The target is an IDEAL domain-containing protein from an unclassified Bacillus, and the sequence used may be just one domain of it. The binding site lies mainly on a set of strands and their loops, with a helix alongside. The binder is a 126-residue nanobody, numbered sequentially along its chain rather than by an antibody scheme.

Target: MFKSGDWIIDNNSGTFGTVSNVFVDGVTAHFGRRVVIRTFDQISLAPVEIPQEDLLAMQHLAVETGDLEWFCELGKRLGVDVHG

Starting nanobody: QVQLQESGGGLVAAGGSLRLSCAASGNTFGIQLMGWYRQAPGKERELVASIDDEGNAIYADSVKGRFTISRDNAKNTVYLAMASLKPEDTAVYYCAAYDDEGDYDPDDWPDFYQYWGQGTQVTVSS

Modelled complex:
Amino acid sequence: MFKSGDWIIDNNSGTFGTVSNVFVDGVTAHFGRRVVIRTFDQISLAPVEIPQEDLLAMQHLAVETGDLEWFCELGKRLGVDVHG
Amino acid sequence: QVQLQESGGGLVAAGGSLRLSCAASGNTFGIQLMGWYRQAPGKERELVASIDDEGNAIYADSVKGRFTISRDNAKNTVYLAMASLKPEDTAVYYCAAYDDEGDYDPDDWPDFYQYWGQGTQVTVSS
Repeated sequence: MFKSGDWIIDNNSGTFGTVSNVFVDGVTAHFGRRVVIRTFDQISLAPVEIPQEDLLAMQHLAVETGDLEWFCELGKRLGVDVHG
Repeated sequence: QVQLQESGGGLVAAGGSLRLSCAASGNTFGIQLMGWYRQAPGKERELVASIDDEGNAIYADSVKGRFTISRDNAKNTVYLAMASLKPEDTAVYYCAAYDDEGDYDPDDWPDFYQYWGQGTQVTVSS
């Protein structure tokens, strides 16, 4: 079962995104700045929890590339998942 | 600025069909998501169906299998084909559109739609 905030993979493109809202037959999801609709068979949960060091590395890359939206998204994830 | 204009509403007998249209005009290049909402007297506005710019759609459980949303990106028009209509489908139907000017925050759904039409009445008689 998918939940808002879940990390997902688009099964067709292999890109990472997050679930925005969940409905009976699918989700709205964002992949970067795009908001799209996916049925449950079009997406998969990202494999396992992303380790905190990988999230920090991704946030550093977002700063390097100037992607402020991605930086803020990653910051929200770091604030929620602080299990060491 | 985007303007939305609905059409195609009317009075129809139960079991009948209607096709609603919503034409978008103005600065439409950024529109990613369009949808149909409805509001019956004394009730809150509710989602009927939404469709993204790739043609993927979601439906309210109450209309699934009876209603079909579709989109013509070249005309910036979204359609709602309604079949097997019931008296409980009676409502004002509103077109809505989202473009990518806003923040993507899960807590804003469904209220992040920026543009709304004036509505078209659908009345289904027994």

Every structure and outcome here is computed, from predicted complexes assessed at their interface, and none is measured. Each trial alters the best design so far, called the parent. Substitutions are always in the binder.

## Trial 1: Position 100

D100Y: keep or toss, going by predicted binding? Keep; modelled binding improves. This CDR3 residue retains its backbone hydrogen bond to target R33, and the new ring packs against target R33, R34 and T65. Binder G102 also gains a backbone bond to R33, although binder E54 loses its salt bridge to R34. The added packing or the extra bond may explain the gain.

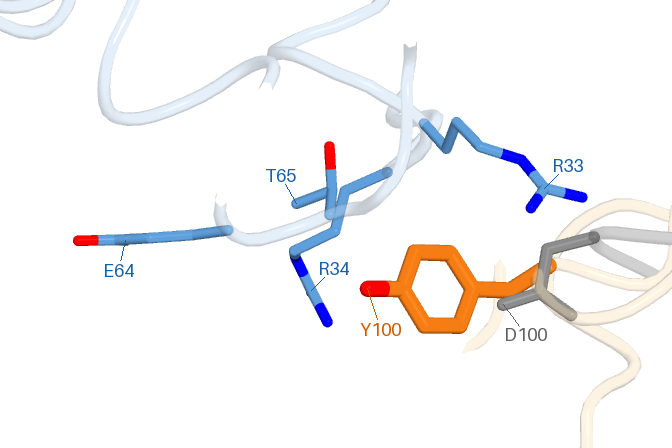
D100Y near target R33, R34, E64 and T65, with the old side chain gray, the new one orange and target residues blue. Only one of the repeated predictions is pictured each time, with dashes for its possible hydrogen bonds; the description keeps to bonds found in a majority of the models.

## Trial 2: Positions 59 and 112

Would Y59T/F112P be a predicted gain or loss for binding? A loss. Position 59 in CDR2 has no steady contact either way, while proline at 112 in CDR3 gives up the phenylalanine's packing on target V35. Binder E54 regains its bridge to target R34, but Y100 stops packing there. Reduced packing is a plausible cause.

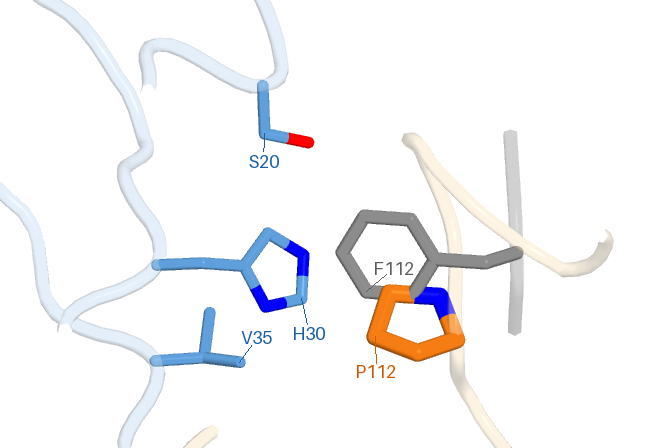
F112P with target S20, H30 and V35.

## Trial 3: Position 111

Does D111N reduce the binder's predicted affinity? Yes, it does. The CDR3 aspartate has no lasting contact with the target, and the variant cannot be placed reliably, so contacts offer no explanation.

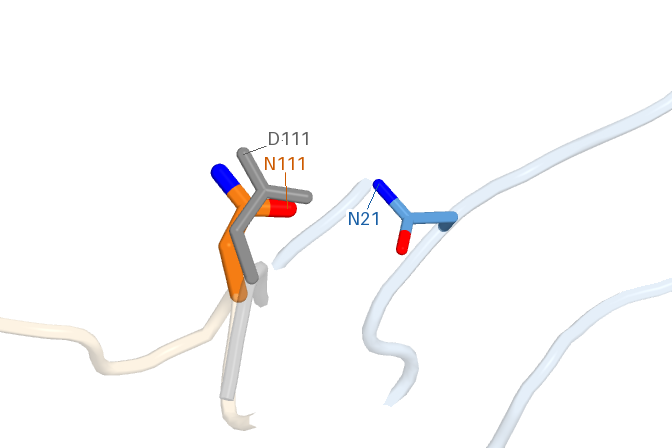
D111N beside target N21.

## Trial 4: Positions 33 and 112

L33I/F112H: keep or toss? Toss; computed binding worsens. In the parent, L33 in CDR1 rests on target V35 and I37, and F112 on V35. Branching near the backbone or a more polar ring might disturb this nonpolar patch, but the variant's placement is too uncertain to tell.

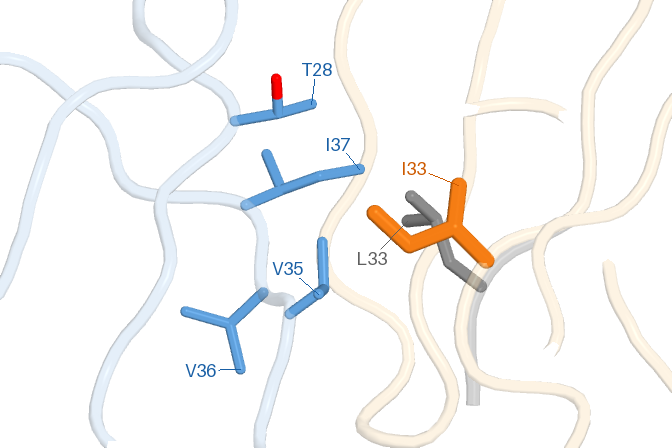
L33I with target T28, V35, V36 and I37.

## Trial 5: Positions 58 and 112

Would I58L/F112P be a gain or a loss in the model? A gain, and both substitutions carry forward. Leucine in CDR2 keeps isoleucine's contacts with target F23, D25, G26 and I37 and adds V27. P112 now packs on target S20 and V35. Binder L33 reaches target T28, S50 reaches F23, and E54 bridges to R34 again as Y100 leaves it. Since F112P was also in a losing pair, its effect may depend on its partner.

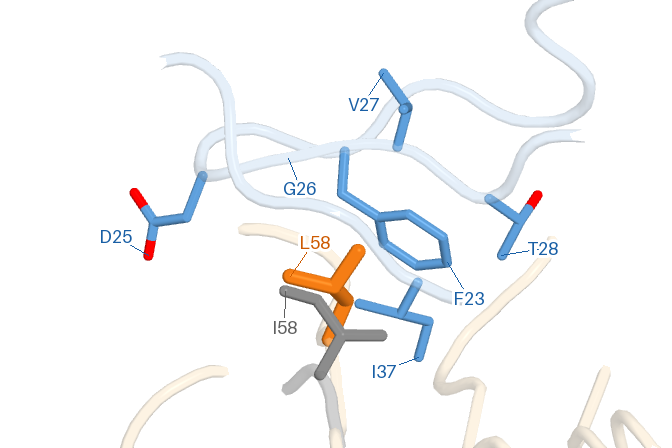
I58L among target F23, D25, G26, V27, T28 and I37.

## Trial 6: Positions 50 and 59

Does S50L/Y59F lower the expected affinity? Yes, it lowers it. Both lie in CDR2. Leucine packs on target F23 as serine did, while F59 loses the tyrosine's faint contact with F23 and V24. Binder L33, L47 and P112 lose target V35, N21 and S20 respectively, suggesting that the bulkier leucine may nudge the surfaces apart.

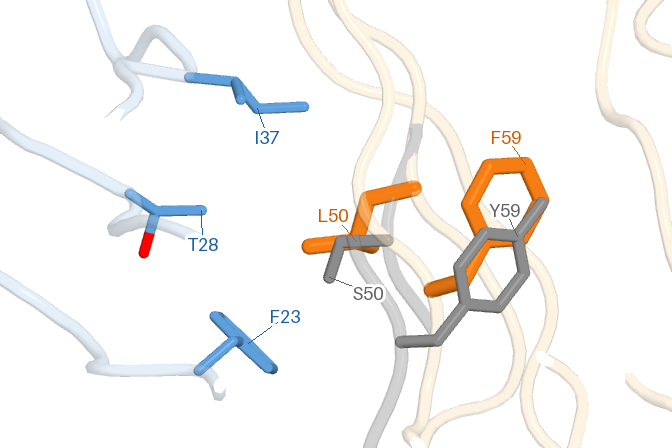
S50L/Y59F with target F23, T28 and I37.

## Trial 7: Positions 59 and 99

Y59T/D99S: keep or toss? Keep both; predicted binding improves. T59 only grazes target F23, and position 99 in CDR3 has no steady contact before or after. Binder Y104 gains packing on L68 in the target's helix, so the benefit may be indirect, and neither substitution can claim it alone.

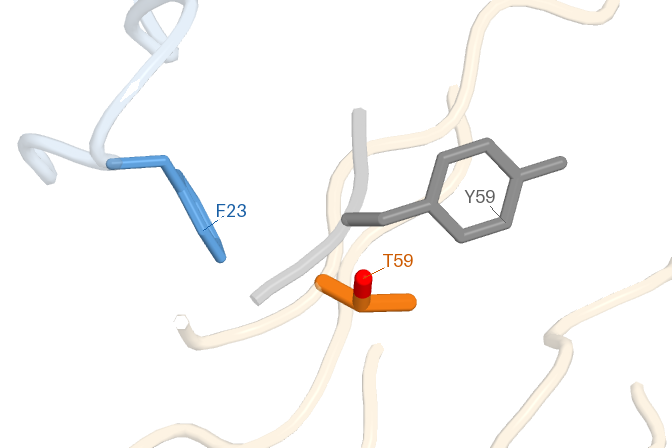
Y59T beside target F23.

## Trial 8: Positions 100 and 101

Would Y100E/E101A be a computed gain or loss? Neither one, so the parent stays. Glutamate keeps the backbone bond to target R33 but loses the ring's packing, and position 101 merely brushes R33 either way. Binder Y104 also leaves target L68. A ring at 100 appears dispensable in this combination.

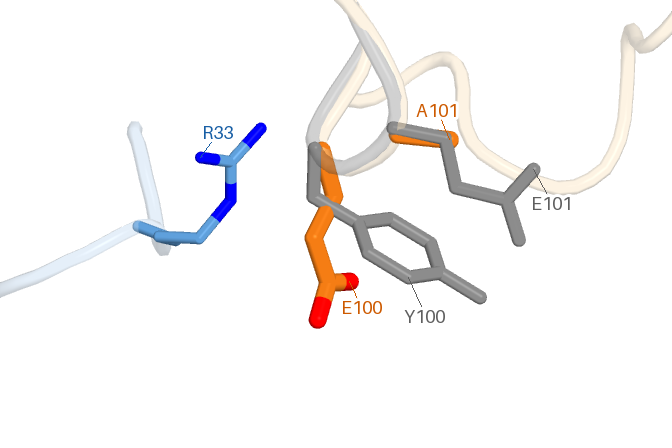
Y100E/E101A near target R33, with the old binder laid onto the new pose.

## Trial 9: Positions 111 and 114

Does D111N/Q114N reduce predicted affinity? No, it raises it, and both carry forward. In CDR3, position 111 skims target N21 and 114 has no steady contact, before and after. Framework K64 gains packing on target V24, but contacts explain little. D111N alone fared worse in an earlier parent, so the difference could lie in Q114N or in the intervening substitutions.

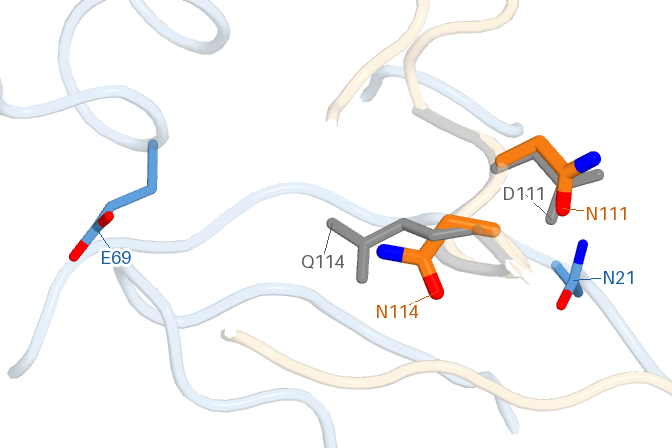
D111N/Q114N with target N21 and E69.

## Trial 10: Positions 33 and 113

L33F/Y113G: keep or toss? Toss; modelled binding worsens sharply. The parent's L33 sits against target T28, V35 and I37, while Y113 in CDR3 hardly meets target N21. A ring might crowd the first site and glycine might loosen the loop, but the variant has no dependable pose to check.

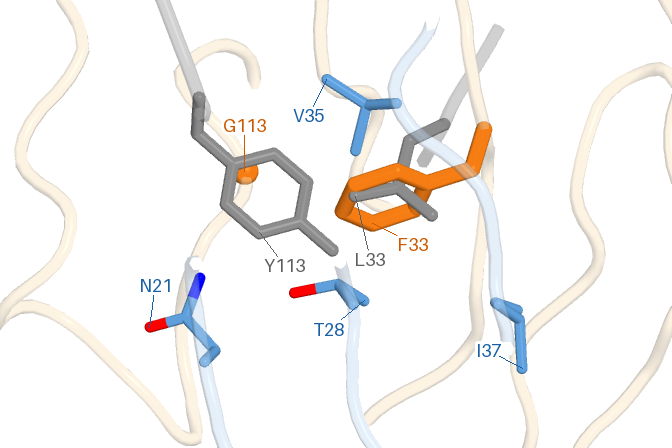
L33F/Y113G with target N21, T28, V35 and I37.

## Trial 11: Position 109

Would W109K be a gain or a loss for expected binding? A loss. The CDR3 tryptophan spans target T18, H30 and E73, whereas lysine makes only a backbone hydrogen bond to target S20. Binder P110 trades its hold on S20 for a bond to N21, and Y100 loses target R33. A thin, flexible chain probably cannot replace the broad ring, even with an acid nearby.

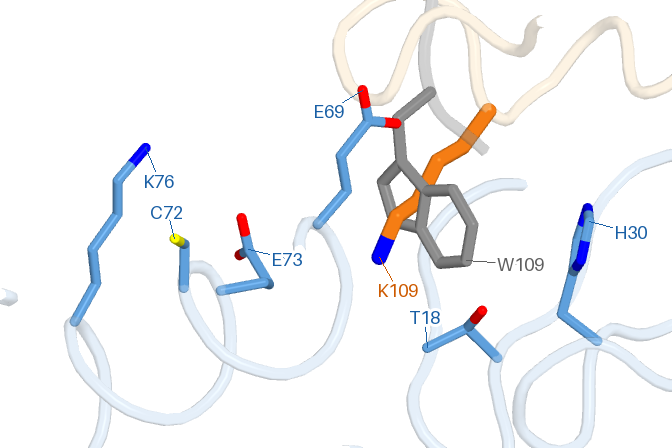
W109K with target T18, H30, E69 and E73.

## Trial 12: Position 113

Does Y113F weaken predicted binding? No, it leaves it about as is, and the parent stays. Either ring scarcely touches target N21, so the hydroxyl seems to contribute little.

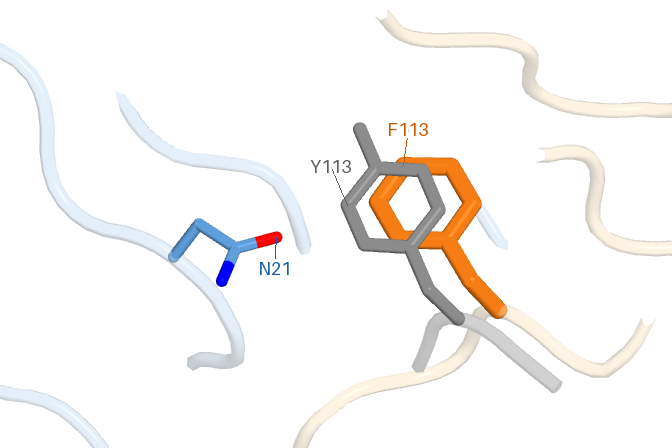
Y113F beside target N21.

## Trial 13: Positions 33 and 112

L33H/P112F: keep or toss? Toss; computed binding is far worse. H33 keeps leucine's packing partners and adds a hydrogen bond to the backbone of target V35. F112 retains target S20 and V35 and adds T28, while binder S50 loses target F23. More contacts need not mean a better fit: burying a polar ring or giving up proline's rigidity may cost more than they return.

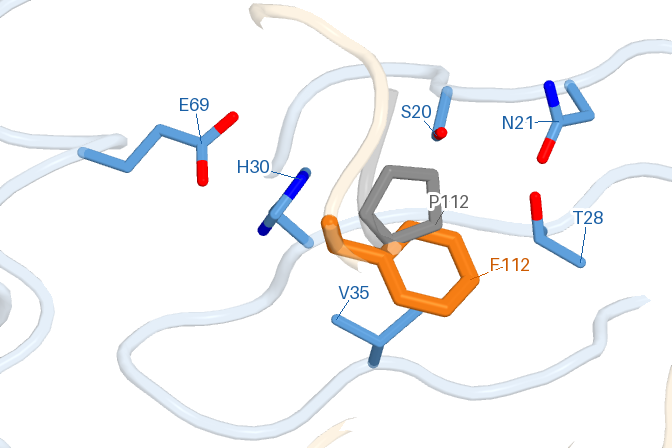
P112F with target S20, T28, H30 and V35.

## Trial 14: Positions 110 and 112

Would P110H/P112H be a modelled gain or loss? A large loss. H110 still packs on target S4 and S20, but the proline's backbone bonds to S20 and H30 disappear. H112 leaves S20 and V35 to pack and hydrogen-bond with target H30. Prolines restrict the backbone, so this pair may hold CDR3 in a shape that suits the strands.

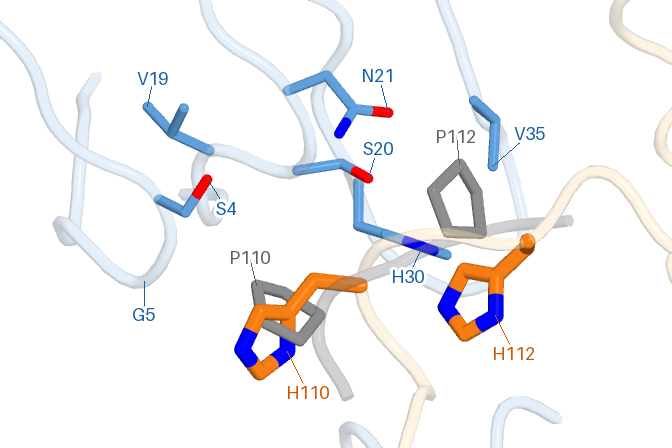
P110H/P112H with target S4, S20, H30 and V35.

## Trial 15: Positions 53 and 110

Does D53V/P110M reduce the expected affinity? Yes, it reduces it. Valine in CDR2 cannot form the aspartate's salt bridge to target R34. M110 packs on target S4 and G5, losing the backbone bonds to S20 and H30, and binder Q32 loses its bond to target V35. Any of these polar losses could contribute.

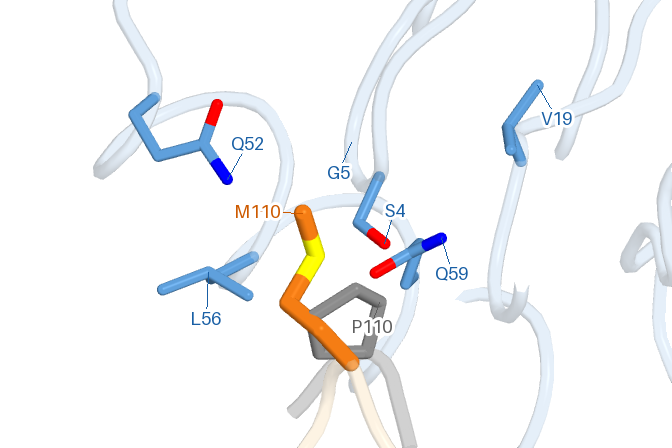
P110M near target S4, G5 and V19, with the old binder laid onto the new pose.

## Trial 16: Position 100

Y100F: keep or toss? Either; predicted binding is essentially unaffected, and the parent retains tyrosine. Both rings lie against target R33, a contact that apparently needs no hydroxyl.

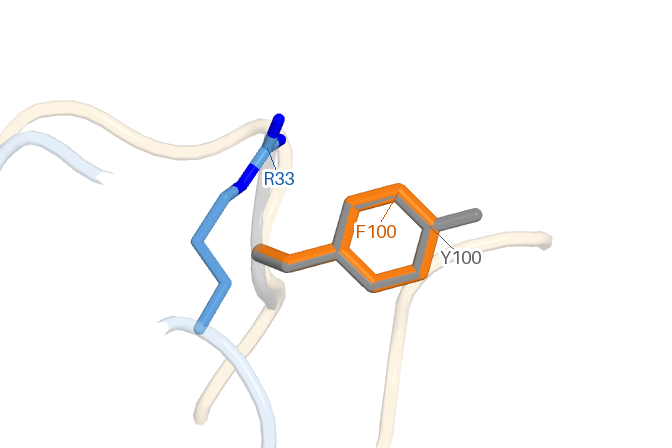
Y100F beside target R33.

## Trial 17: Positions 51 and 58

Would I51T/L58F be a gain or a loss, as computed? A large loss. Position 51 in CDR2 only grazes target I37 either way. F58 keeps leucine's contacts and extends to target R38 and T39, while binder K64 loses target V24. The contacts do not account for the drop; the ring may fit poorly, or threonine may weaken the nanobody's own packing.

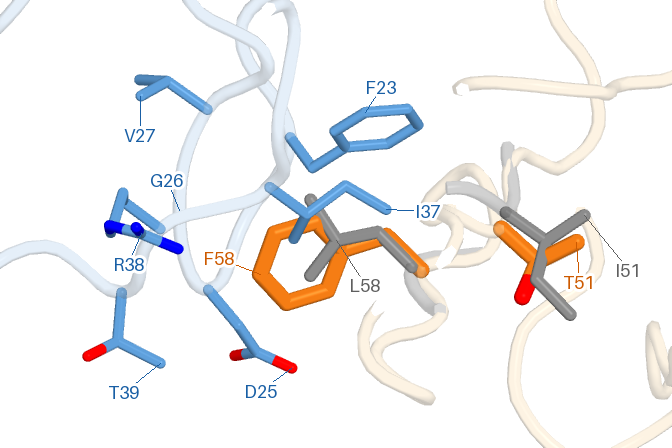
I51T/L58F with target F23, V27, I37, R38 and T39.

## Trial 18: Positions 54 and 112

Does E54V/P112K lower predicted affinity? Yes, by a wide margin. Valine removes the CDR2 salt bridges to target R34 and R38. K112 forms one with target E69 but abandons S20 and V35, and binder P110 loses its bond to target H30. The new charge pair seems a poor exchange.

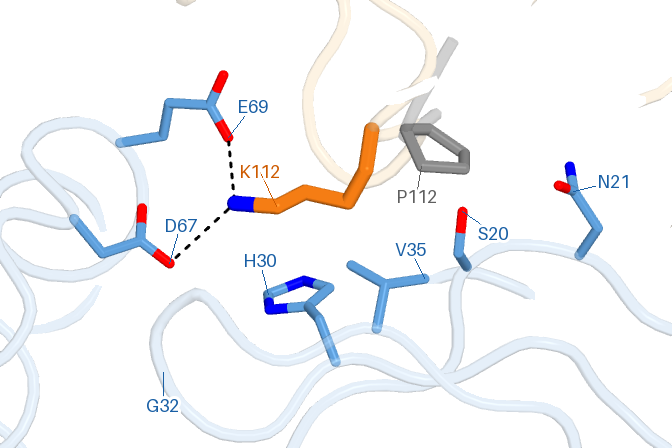
P112K with target S20, H30, V35 and E69.

## Trial 19: Positions 32 and 58

Q32Y/L58V: keep or toss? Toss; modelled binding is much worse. Y32 in CDR1 still packs on target R34 but lacks glutamine's hydrogen bond to the V35 backbone. The shorter V58 no longer reaches target D25 or V27, and binder S50, P110 and P112 each lose a contact. Either substitution could be loosening the interface.

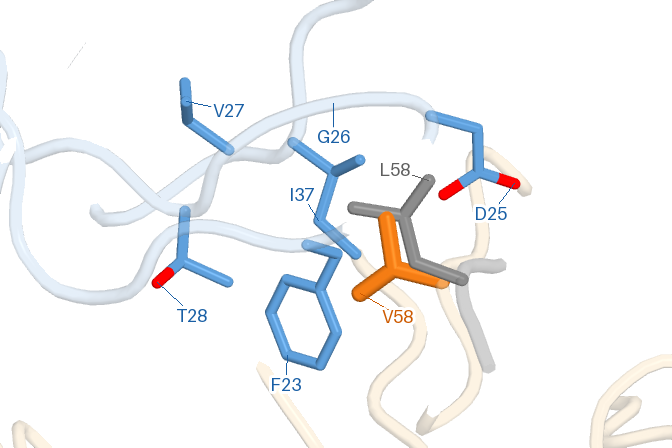
L58V with target F23, D25, G26, V27 and I37.

## The resulting design

The best design comes from trial 9 and carries I58L/Y59T/D99S/D100Y/D111N/F112P/Q114N. Its modelled interface is confident, and it is predicted to bind far better than the start.

Final nanobody: QVQLQESGGGLVAAGGSLRLSCAASGNTFGIQLMGWYRQAPGKERELVASIDDEGNALTADSVKGRFTISRDNAKNTVYLAMASLKPEDTAVYYCAAYSYEGDYDPDDWPNPYNYWGQGTQVTVSS

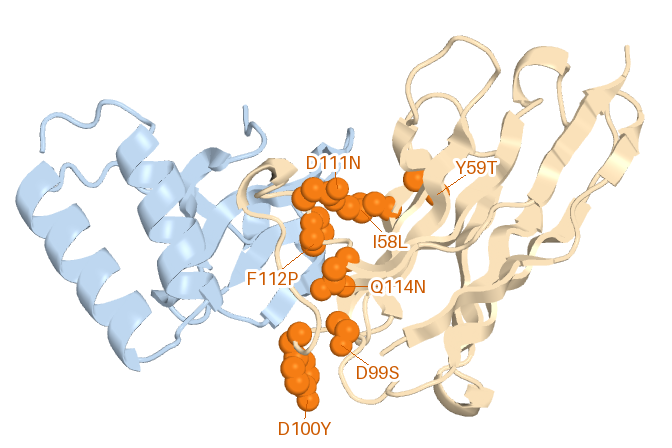
The final complex, target in pale blue and binder in pale orange, with side chains that differ from the start as orange spheres.

## What the target wants

The predictions favor medium-sized aliphatic side chains on the target's strands: binder L33 against T28, V35 and I37, and L58 against F23, V27 and I37, with a small S50 nearby. They favor acids at binder 53 and 54 facing target R34 and R38, and glutamine at 32 to bond with the V35 backbone. In CDR3, they favor tryptophan at 109 across target T18, H30 and E73, and prolines at 110 and 112 beside target S20. Tyrosine and phenylalanine serve about equally at 100 and 113.

They argue against rings at 33 or 58, a shorter side chain at 58, removing the CDR2 acids, and replacing W109 or either proline. Apart from W109K, these warnings rest on paired substitutions, so the share of each position remains uncertain.